# Mutations in a minibinder against a Bacteroidota YceI family protein

The target was a YceI family protein from Bacteroidota.

Target sequence: MKIRIIALIVMSMAIQSLMAQKYVTKTGRIRFYSDTPMEKIEGVNQQVNSAFDLATGQMVFKVLMKSFGFEKALMQEHFNENYAESDKFPNAIFKGTVAGLQSIDFLKDGKHNVEVGGDLTIHGVTQKVKTTATLESRGGKIIGHAVFNVNPKDYGINIPTAVVKQIAETIEVTVDATYDKMN

Starting binder sequence: EEEEEDDDDSEEGKKKRKKRKKRKLRKELTQLMTQLKLAVKNAKKNGGKDLAKVKKYKKKVNKAYDAWAQFDFDDDDDEFEDKFFYFYLTYGP

Modelled complex:
């Protein structure tokens, strides 16, 4: 190895600069909402793990399904046992890219519309998704917001038997994430 | 009757198999991450040629992570996932 002390210092500085382009959260918020004639169902997860690279637009989410909270414990049980099958499929995963970042100066506070696209895996089934989102730069943080629809049938989510309540054909998903710069 | 399924069906047996499978998948994911790093390095040396290997290993890394991420994570898994997210932002998808 021909690495010298000066080369090690330069390599260390480059590594730190690369990390300064990356943003993370472990407290992202996902709300889903199902409005059916039989019942209005709302689940909120505030422990969502996500990382985002401002330079490349690369983005990842990991969502622990058992971290969704419901007003009624019985509804939470039904969600995990009958719909998500959370023991078998504990996590939803999104891996994708934010487009249009090159035209945005994130050193200045501001709010910008962007397009996010990638692979969303729920219930062990992967679908390509694409949605409009907003990214706001504020005080060195990045605040992401998106609202999009998910059809449970596209993810192989079956409603067991007639004794369980039916899920709406379309579930509204709201994502709110405040990212901090990775140190 | 009972011997062919007792160890396989017990809660402790199921937990042990899941832990073993999780550990095997994490080792596989680590190997694929190394192969993807090499494929990217080689593609850069060839002026951006040989992208088929990069694409192949991106698929394999993604599939391995998705399989591993379906297991219950302990603190050690959480630390590895932080490293994986850094890797993914650098080399993926």
């Amino acid at each position: 190895m021909k690495i010298r002390i000066i080369a090690l210092i330069v390599m260390s500085m480059a590594i730190q600069s690369l990390m300064a382009q990356k943003y993370v959260t472990k407290t992202g918020r996902i709300r889903f909402y199902s409005d059916t004639p039989m019942e209005k169902i709302e689940g909120v997860n505030q422990q969502v793990n996500s990382a985002f690279d401002l330079a490349t637009g690369q983005m990842v989410f990991k969502v622990l399904m058992k971290s969704f909270g419901f007003e009624k414990a019985l509804m939470q049980e039904h969600f995990n046992e009958n719909y998500a099958e959370s023991d078998k499929f504990p996590n939803a995963i999104f891996k994708g890219t934010v487009a249009g970042l090159q035209s945005i100066d994130f050193l200045k506070d501001g709010k910008h519309n962007v397009e996010v696209g990638g692979d969303l895996t729920i219930h062990g089934v992967t679908q390509k998704v694409k949605t409009t989102a907003t990214l706001e730069s504020r005080g060195g943080k990045i605040i992401g917001h998106a609202v999009f629809n998910v059809n449970p049938k596209d993810y192989g989510i079956n409603i067991p038997t007639a004794v369980v309540k039916q899920i709406a054909e379309t579930i509204e998903v709201t994502v709110d994430a405040t990212y901090d710069k990775m140190n | 009757e009972e011997e062919e399924e007792d160890d396989d069906d017990s809660e402790e047996g199921k937990k042990k198999r899941k832990k073993r499978k999780k550990r095997k998948l994490r080792k596989e994911l680590t190997q694929l991450m190394t192969q993807l790093k090499l494929a990217v390095k080689n593609a850069k040396k060839n002026g951006g040629k040989d992208l088929a290997k990069v694409k192949k290993y991106k698929k394999k890394v993604n599939k391995a992570y998705d399989a591993w991420a379906q297991f219950d994570f302990d603190d050690d898994d959480d630390e590895f996932e932080d490293k994986f997210f850094y890797f993914y932002l650098t080399y993926g998808p």

All structures and outcomes described here were computed, and none was measured experimentally.

## 1. Y88F

Y88, in the binder's third helix, packed against the target's V60 and K95. For binding, Y88F was predicted to be strongly detrimental relative to the parent (the best design so far, here the starting one). The variant could not be placed reliably on the target. Phenylalanine lacks only the hydroxyl, so a polar tip may matter beside K95.

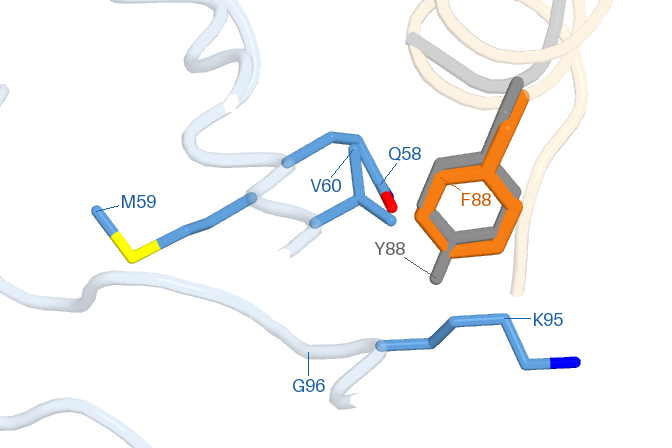
Y88F near target Q58, M59, V60, K95 and G96, with the old side chain gray, the new one orange and target residues blue. Throughout, dashed lines are the polar contacts of just the one model drawn; the description keeps to bonds found in a majority of the models.

## 2. K18F

K18, in the first helix, grazed the target's D87. The prediction for K18F was that binding fell sharply, and no dependable complex emerged. Losing a positive charge near an aspartate may have contributed, but so faint a contact hardly explains the effect.

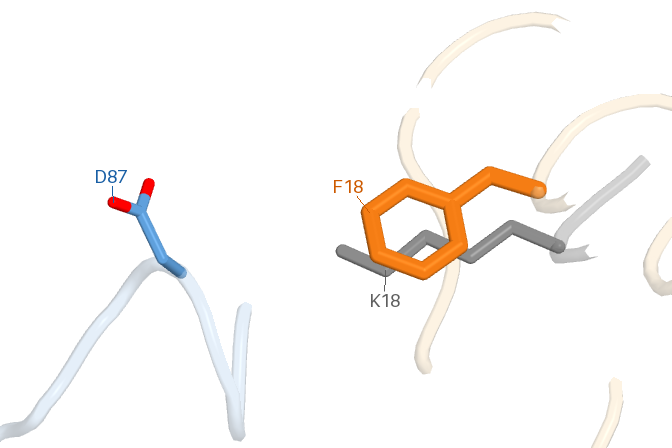
K18F beside target D87.

## 3. F85H

F85, in the third helix, lay on the target's strand residues N49, A51 and V60. With F85H, the modelled complex seemed far more loosely bound, and its arrangement was uncertain. The smaller, more polar ring was probably a poor cover for alanine and valine.

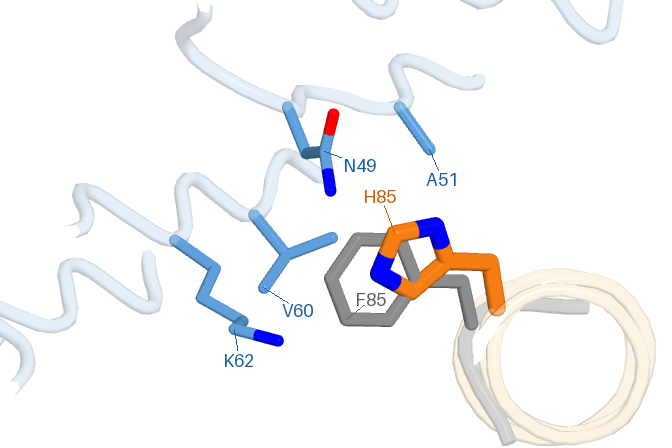
F85H with target N49, A51, V60 and K62.

## 4. F85Y

This mutation added a hydroxyl to the same ring over target N49, A51 and V60. F85Y was predicted to be very harmful to binding, leaving no trustworthy binding mode. The site may lack room or a hydrogen-bond partner for the hydroxyl.

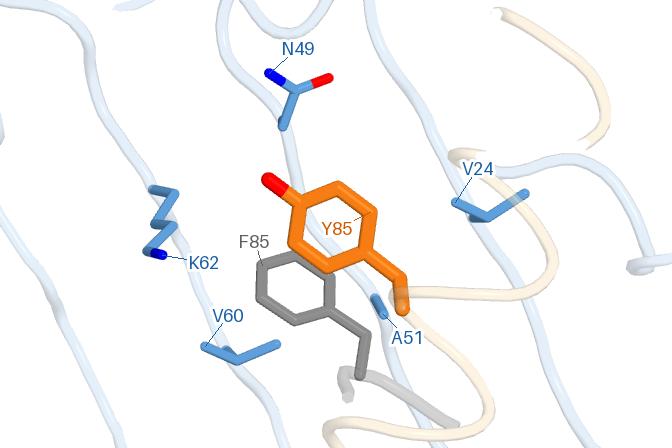
F85Y with target V24, N49, A51, V60 and K62.

## 5. Y86F

Y86, also in the third helix, rested against the target's M19, K22 and M182. For Y86F, computed binding was down by a wide margin, and the binder's position was unresolved. A wholly nonpolar side chain may be unsuitable next to K22.

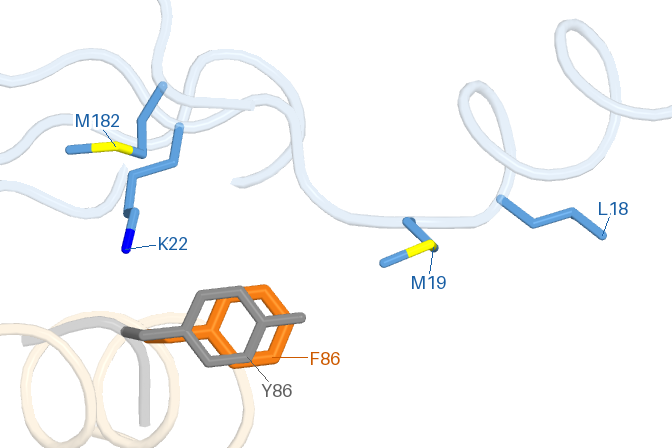
Y86F with target L18, M19, K22 and M182.

## 6. F85R

Arginine replaced the phenylalanine covering target N49, A51 and V60. With F85R, the predicted complex seemed much looser and had no well-defined geometry. A positive charge likely suited neither this largely nonpolar patch nor the nearby target K62.

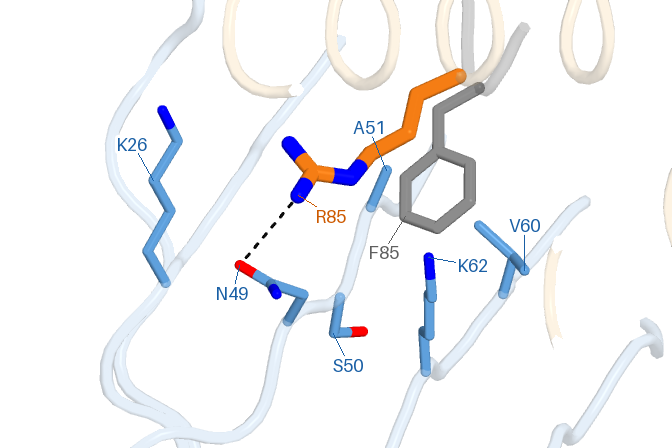
F85R with target K26, N49, S50, A51, V60 and K62.

## 7. G92L

G92, in the binder's C-terminal loop, made marginal contact with target Q58. G92L was predicted to be highly detrimental to binding, and the variant did not dock convincingly. Leucine adds bulk and restricts the backbone, either of which could have disturbed the end of the third helix.

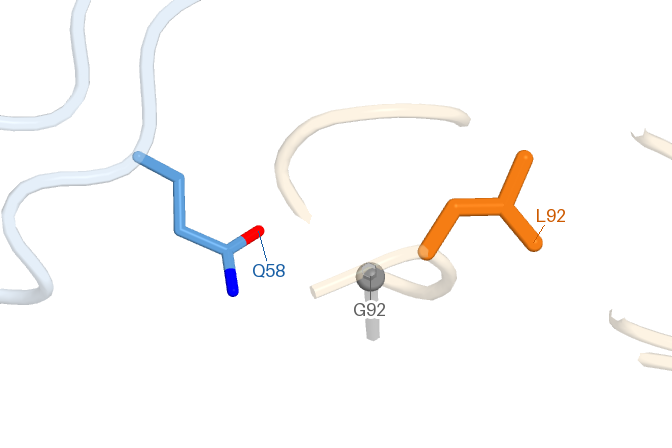
G92L beside target Q58.

## 8. P93S

P93, the binder's last residue, also brushed target Q58. For P93S, predicted binding was essentially flat, and the parent was retained. Serine packed against Q58, but a closer contact at a probably mobile chain end apparently added little.

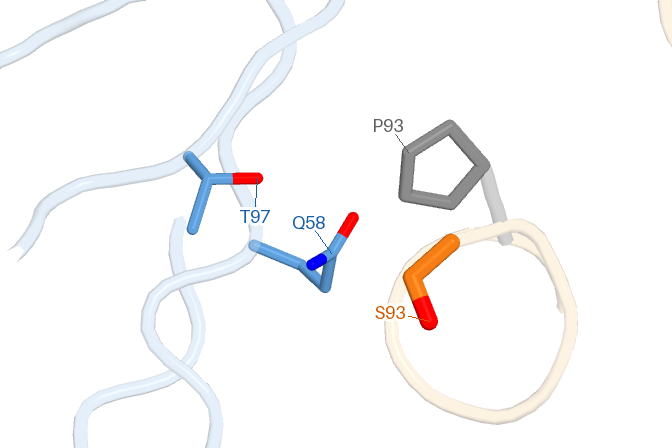
P93S with target Q58 and T97.

## 9. F85D

Aspartate took the place of the ring on target N49, A51 and V60. With F85D, the modelled complex seemed far less tightly bound, with no reliable placement. A short, charged side chain would give up nonpolar packing and be costly to bury.

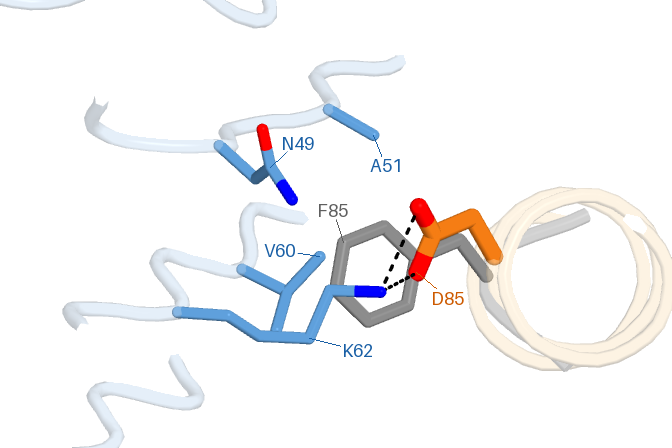
F85D with target N49, A51, V60 and K62.

## 10. D66E

D66, in the second helix, formed a salt bridge with target K95. D66E was predicted to damage binding severely, and the resulting complex was uncertain. Because the charge was unchanged, the extra methylene may have put the carboxylate out of position.

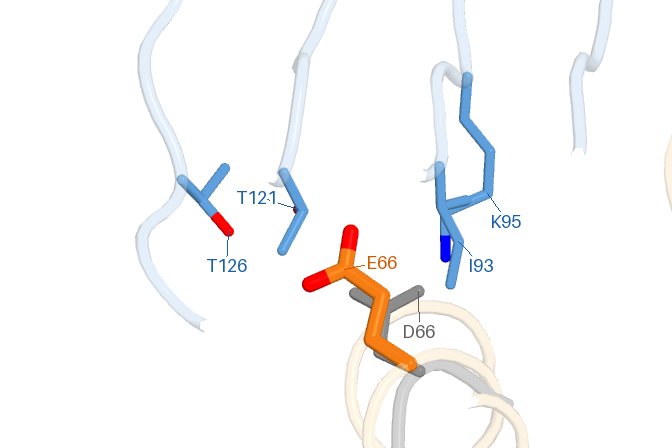
D66E laid onto the parent's pose, with target I93, K95, T121 and T126.

## 11. D72K

D72, in the loop after the second helix, lightly touched target P90. For D72K, predicted binding was down, though less steeply than for the preceding variant. No credible binding mode was found. The reversed charge may have been unwelcome near the target's lysines.

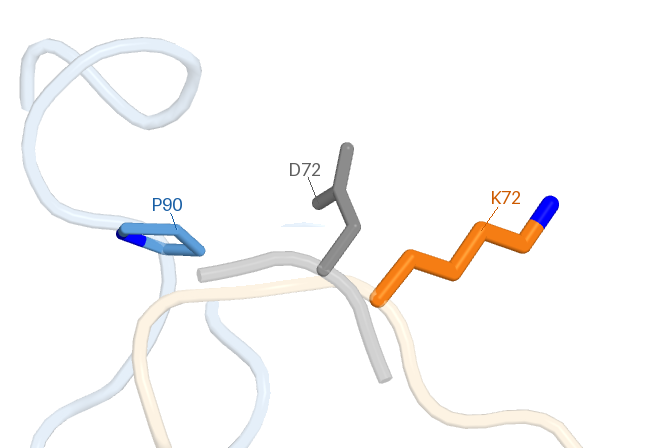
D72K beside target P90.

## 12. T90S

The binder's T90, late in the third helix, had only a glancing contact with target K22. With T90S, the computed complex seemed much more loosely bound and could not be positioned with confidence. The contacts did not explain so large a response to losing a methyl group.

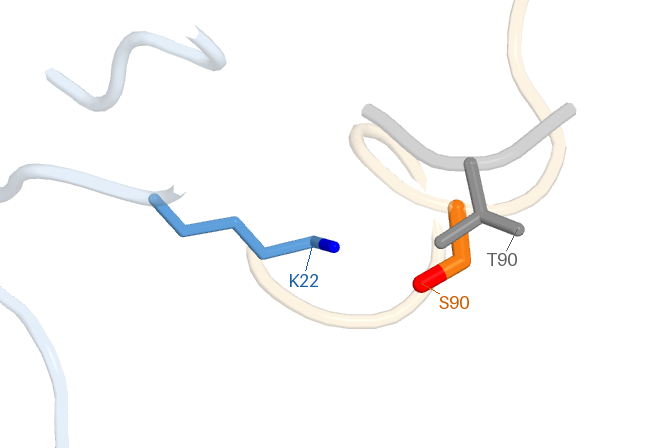
T90S beside target K22.

## 13. Q70R

Q70, in the second helix, packed on target P90 and hydrogen-bonded to the backbone of target N91. Q70R was predicted to be strongly unfavorable for binding and yielded no dependable structure of the complex. The longer, charged arginine may not have fitted where the amide met the backbone.

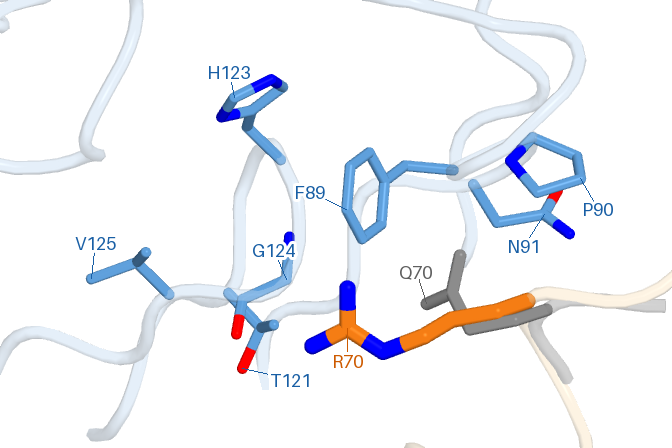
Q70R laid onto the parent's pose, with target F89, P90, N91, T121, H123, G124 and V125.

## 14. N62S

The binder's N62, in the second helix, hydrogen-bonded to target K95, both through a backbone group and otherwise. For N62S, predicted binding was up, and the variant became the parent. Serine kept this bonding, while binder Y88 lost its packing on target V60. A shorter polar side chain may have served K95 with less strain, although the contacts showed no obvious gain.

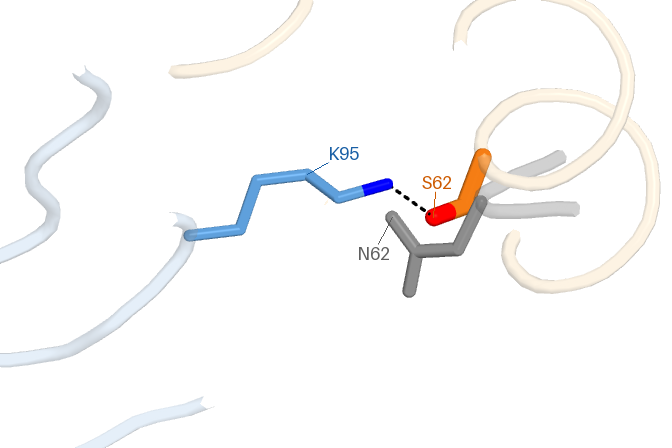
N62S beside target K95.

## 15. Y86E

In the new parent, binder Y86 packed on target K22 and M182. With Y86E, the modelled complex seemed more tightly bound, and the mutation was carried forward alongside N62S. Glutamate retained both contacts. Its charge may complement K22, although no salt bridge appeared. Together with Y86F, tested on the earlier parent, this suggested that a polar end mattered more here than a ring.

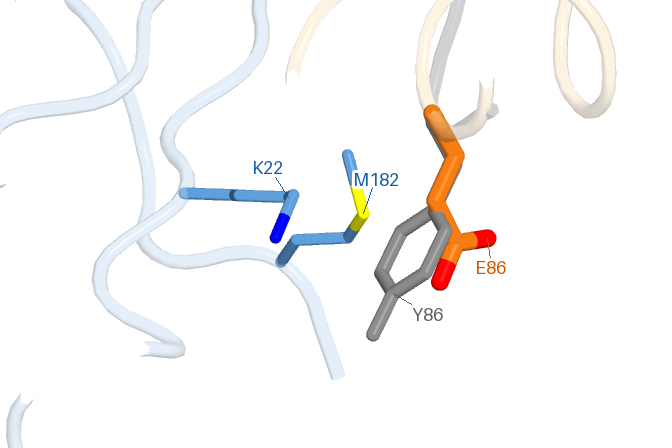
Y86E with target K22 and M182.

## 16. F85Y

F85Y was tested again, now with N62S and Y86E present and F85 packing on target N49, S50, A51 and V60. It was predicted to be strongly detrimental to binding, and the parent was kept. Tyrosine still lay on N49, A51 and V60 but lost S50. The hydroxyl may have shifted the ring or been buried without a partner, consistent with the other polar replacements here.

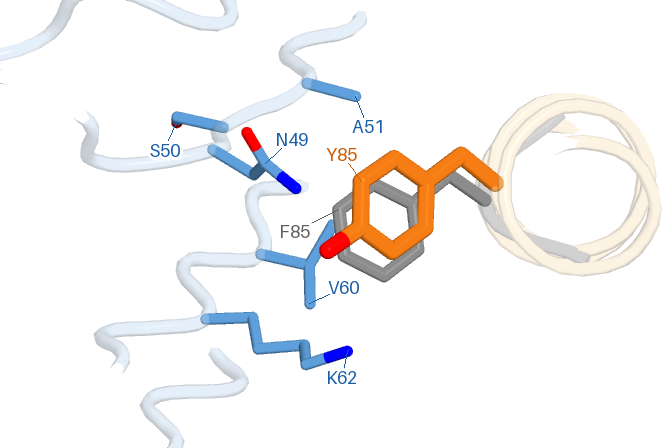
F85Y with target N49, S50, A51, V60 and K62.

## 17. D75G

D75, in the acidic loop between the second and third helices, had no consistent contact with the target. For D75G, computed binding was up, and the mutation was kept. Glycine only skimmed target L64, but binder D72 gained packing and a salt bridge with target K62, plus a backbone hydrogen bond with target N91. Greater flexibility or less repulsion among the loop's aspartates probably let D72 reach these partners.

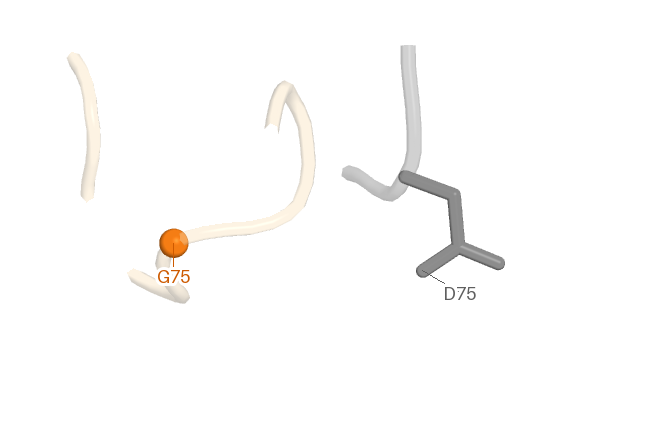
D75G, with the old binder laid onto the new pose and no target residue close enough to be drawn.

## The final design and what the target favors

The best design carried N62S + D75G + Y86E. It was predicted to bind far better than the starting design, with a confidently modelled interface.

Final binder sequence: EEEEEDDDDSEEGKKKRKKRKKRKLRKELTQLMTQLKLAVKNAKKNGGKDLAKVKKYKKKVSKAYDAWAQFDFDGDDDEFEDKFFEFYLTYGP

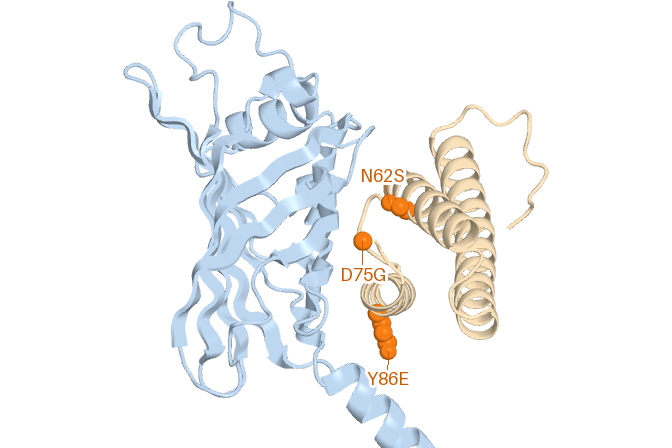
The whole final complex, with the target pale blue, the binder pale orange and side chains that differ from the start as orange spheres.

The predictions favored nonpolar packing by the third helix on the target's strands. Binder F85 covered target N49, S50, A51 and V60, and none of histidine, tyrosine, arginine or aspartate could replace it. Binder Y88, again touching target V60 as well as K95, did best with its hydroxyl. Binder L89 lay on target K22, A51, F52, D53 and Q58, and binder Y65 on target I93, though neither was varied.

Around this core, the models favored acidic or small polar residues facing the target's lysines. Binder S62 and D66 engaged target K95, binder D72 and E81 paired with target K62, and binder D82 paired with target K26. Glutamate suited binder position 86, although its only steady contact in the final model was target M182. Glycine suited position 75 and was preferred to leucine at 92, where the tail made backbone hydrogen bonds with target Q58. Position 93 tolerated proline or serine.

The predictions argued against polar groups at binder position 85, positive charge at 70, 72 or 85, and removing the polar tip at 86 or 88. They also disfavored conservative changes such as D66E and T90S, and replacing the peripheral K18 with phenylalanine. Most of these variants gave no reliable complex, so the reasons remain inferences.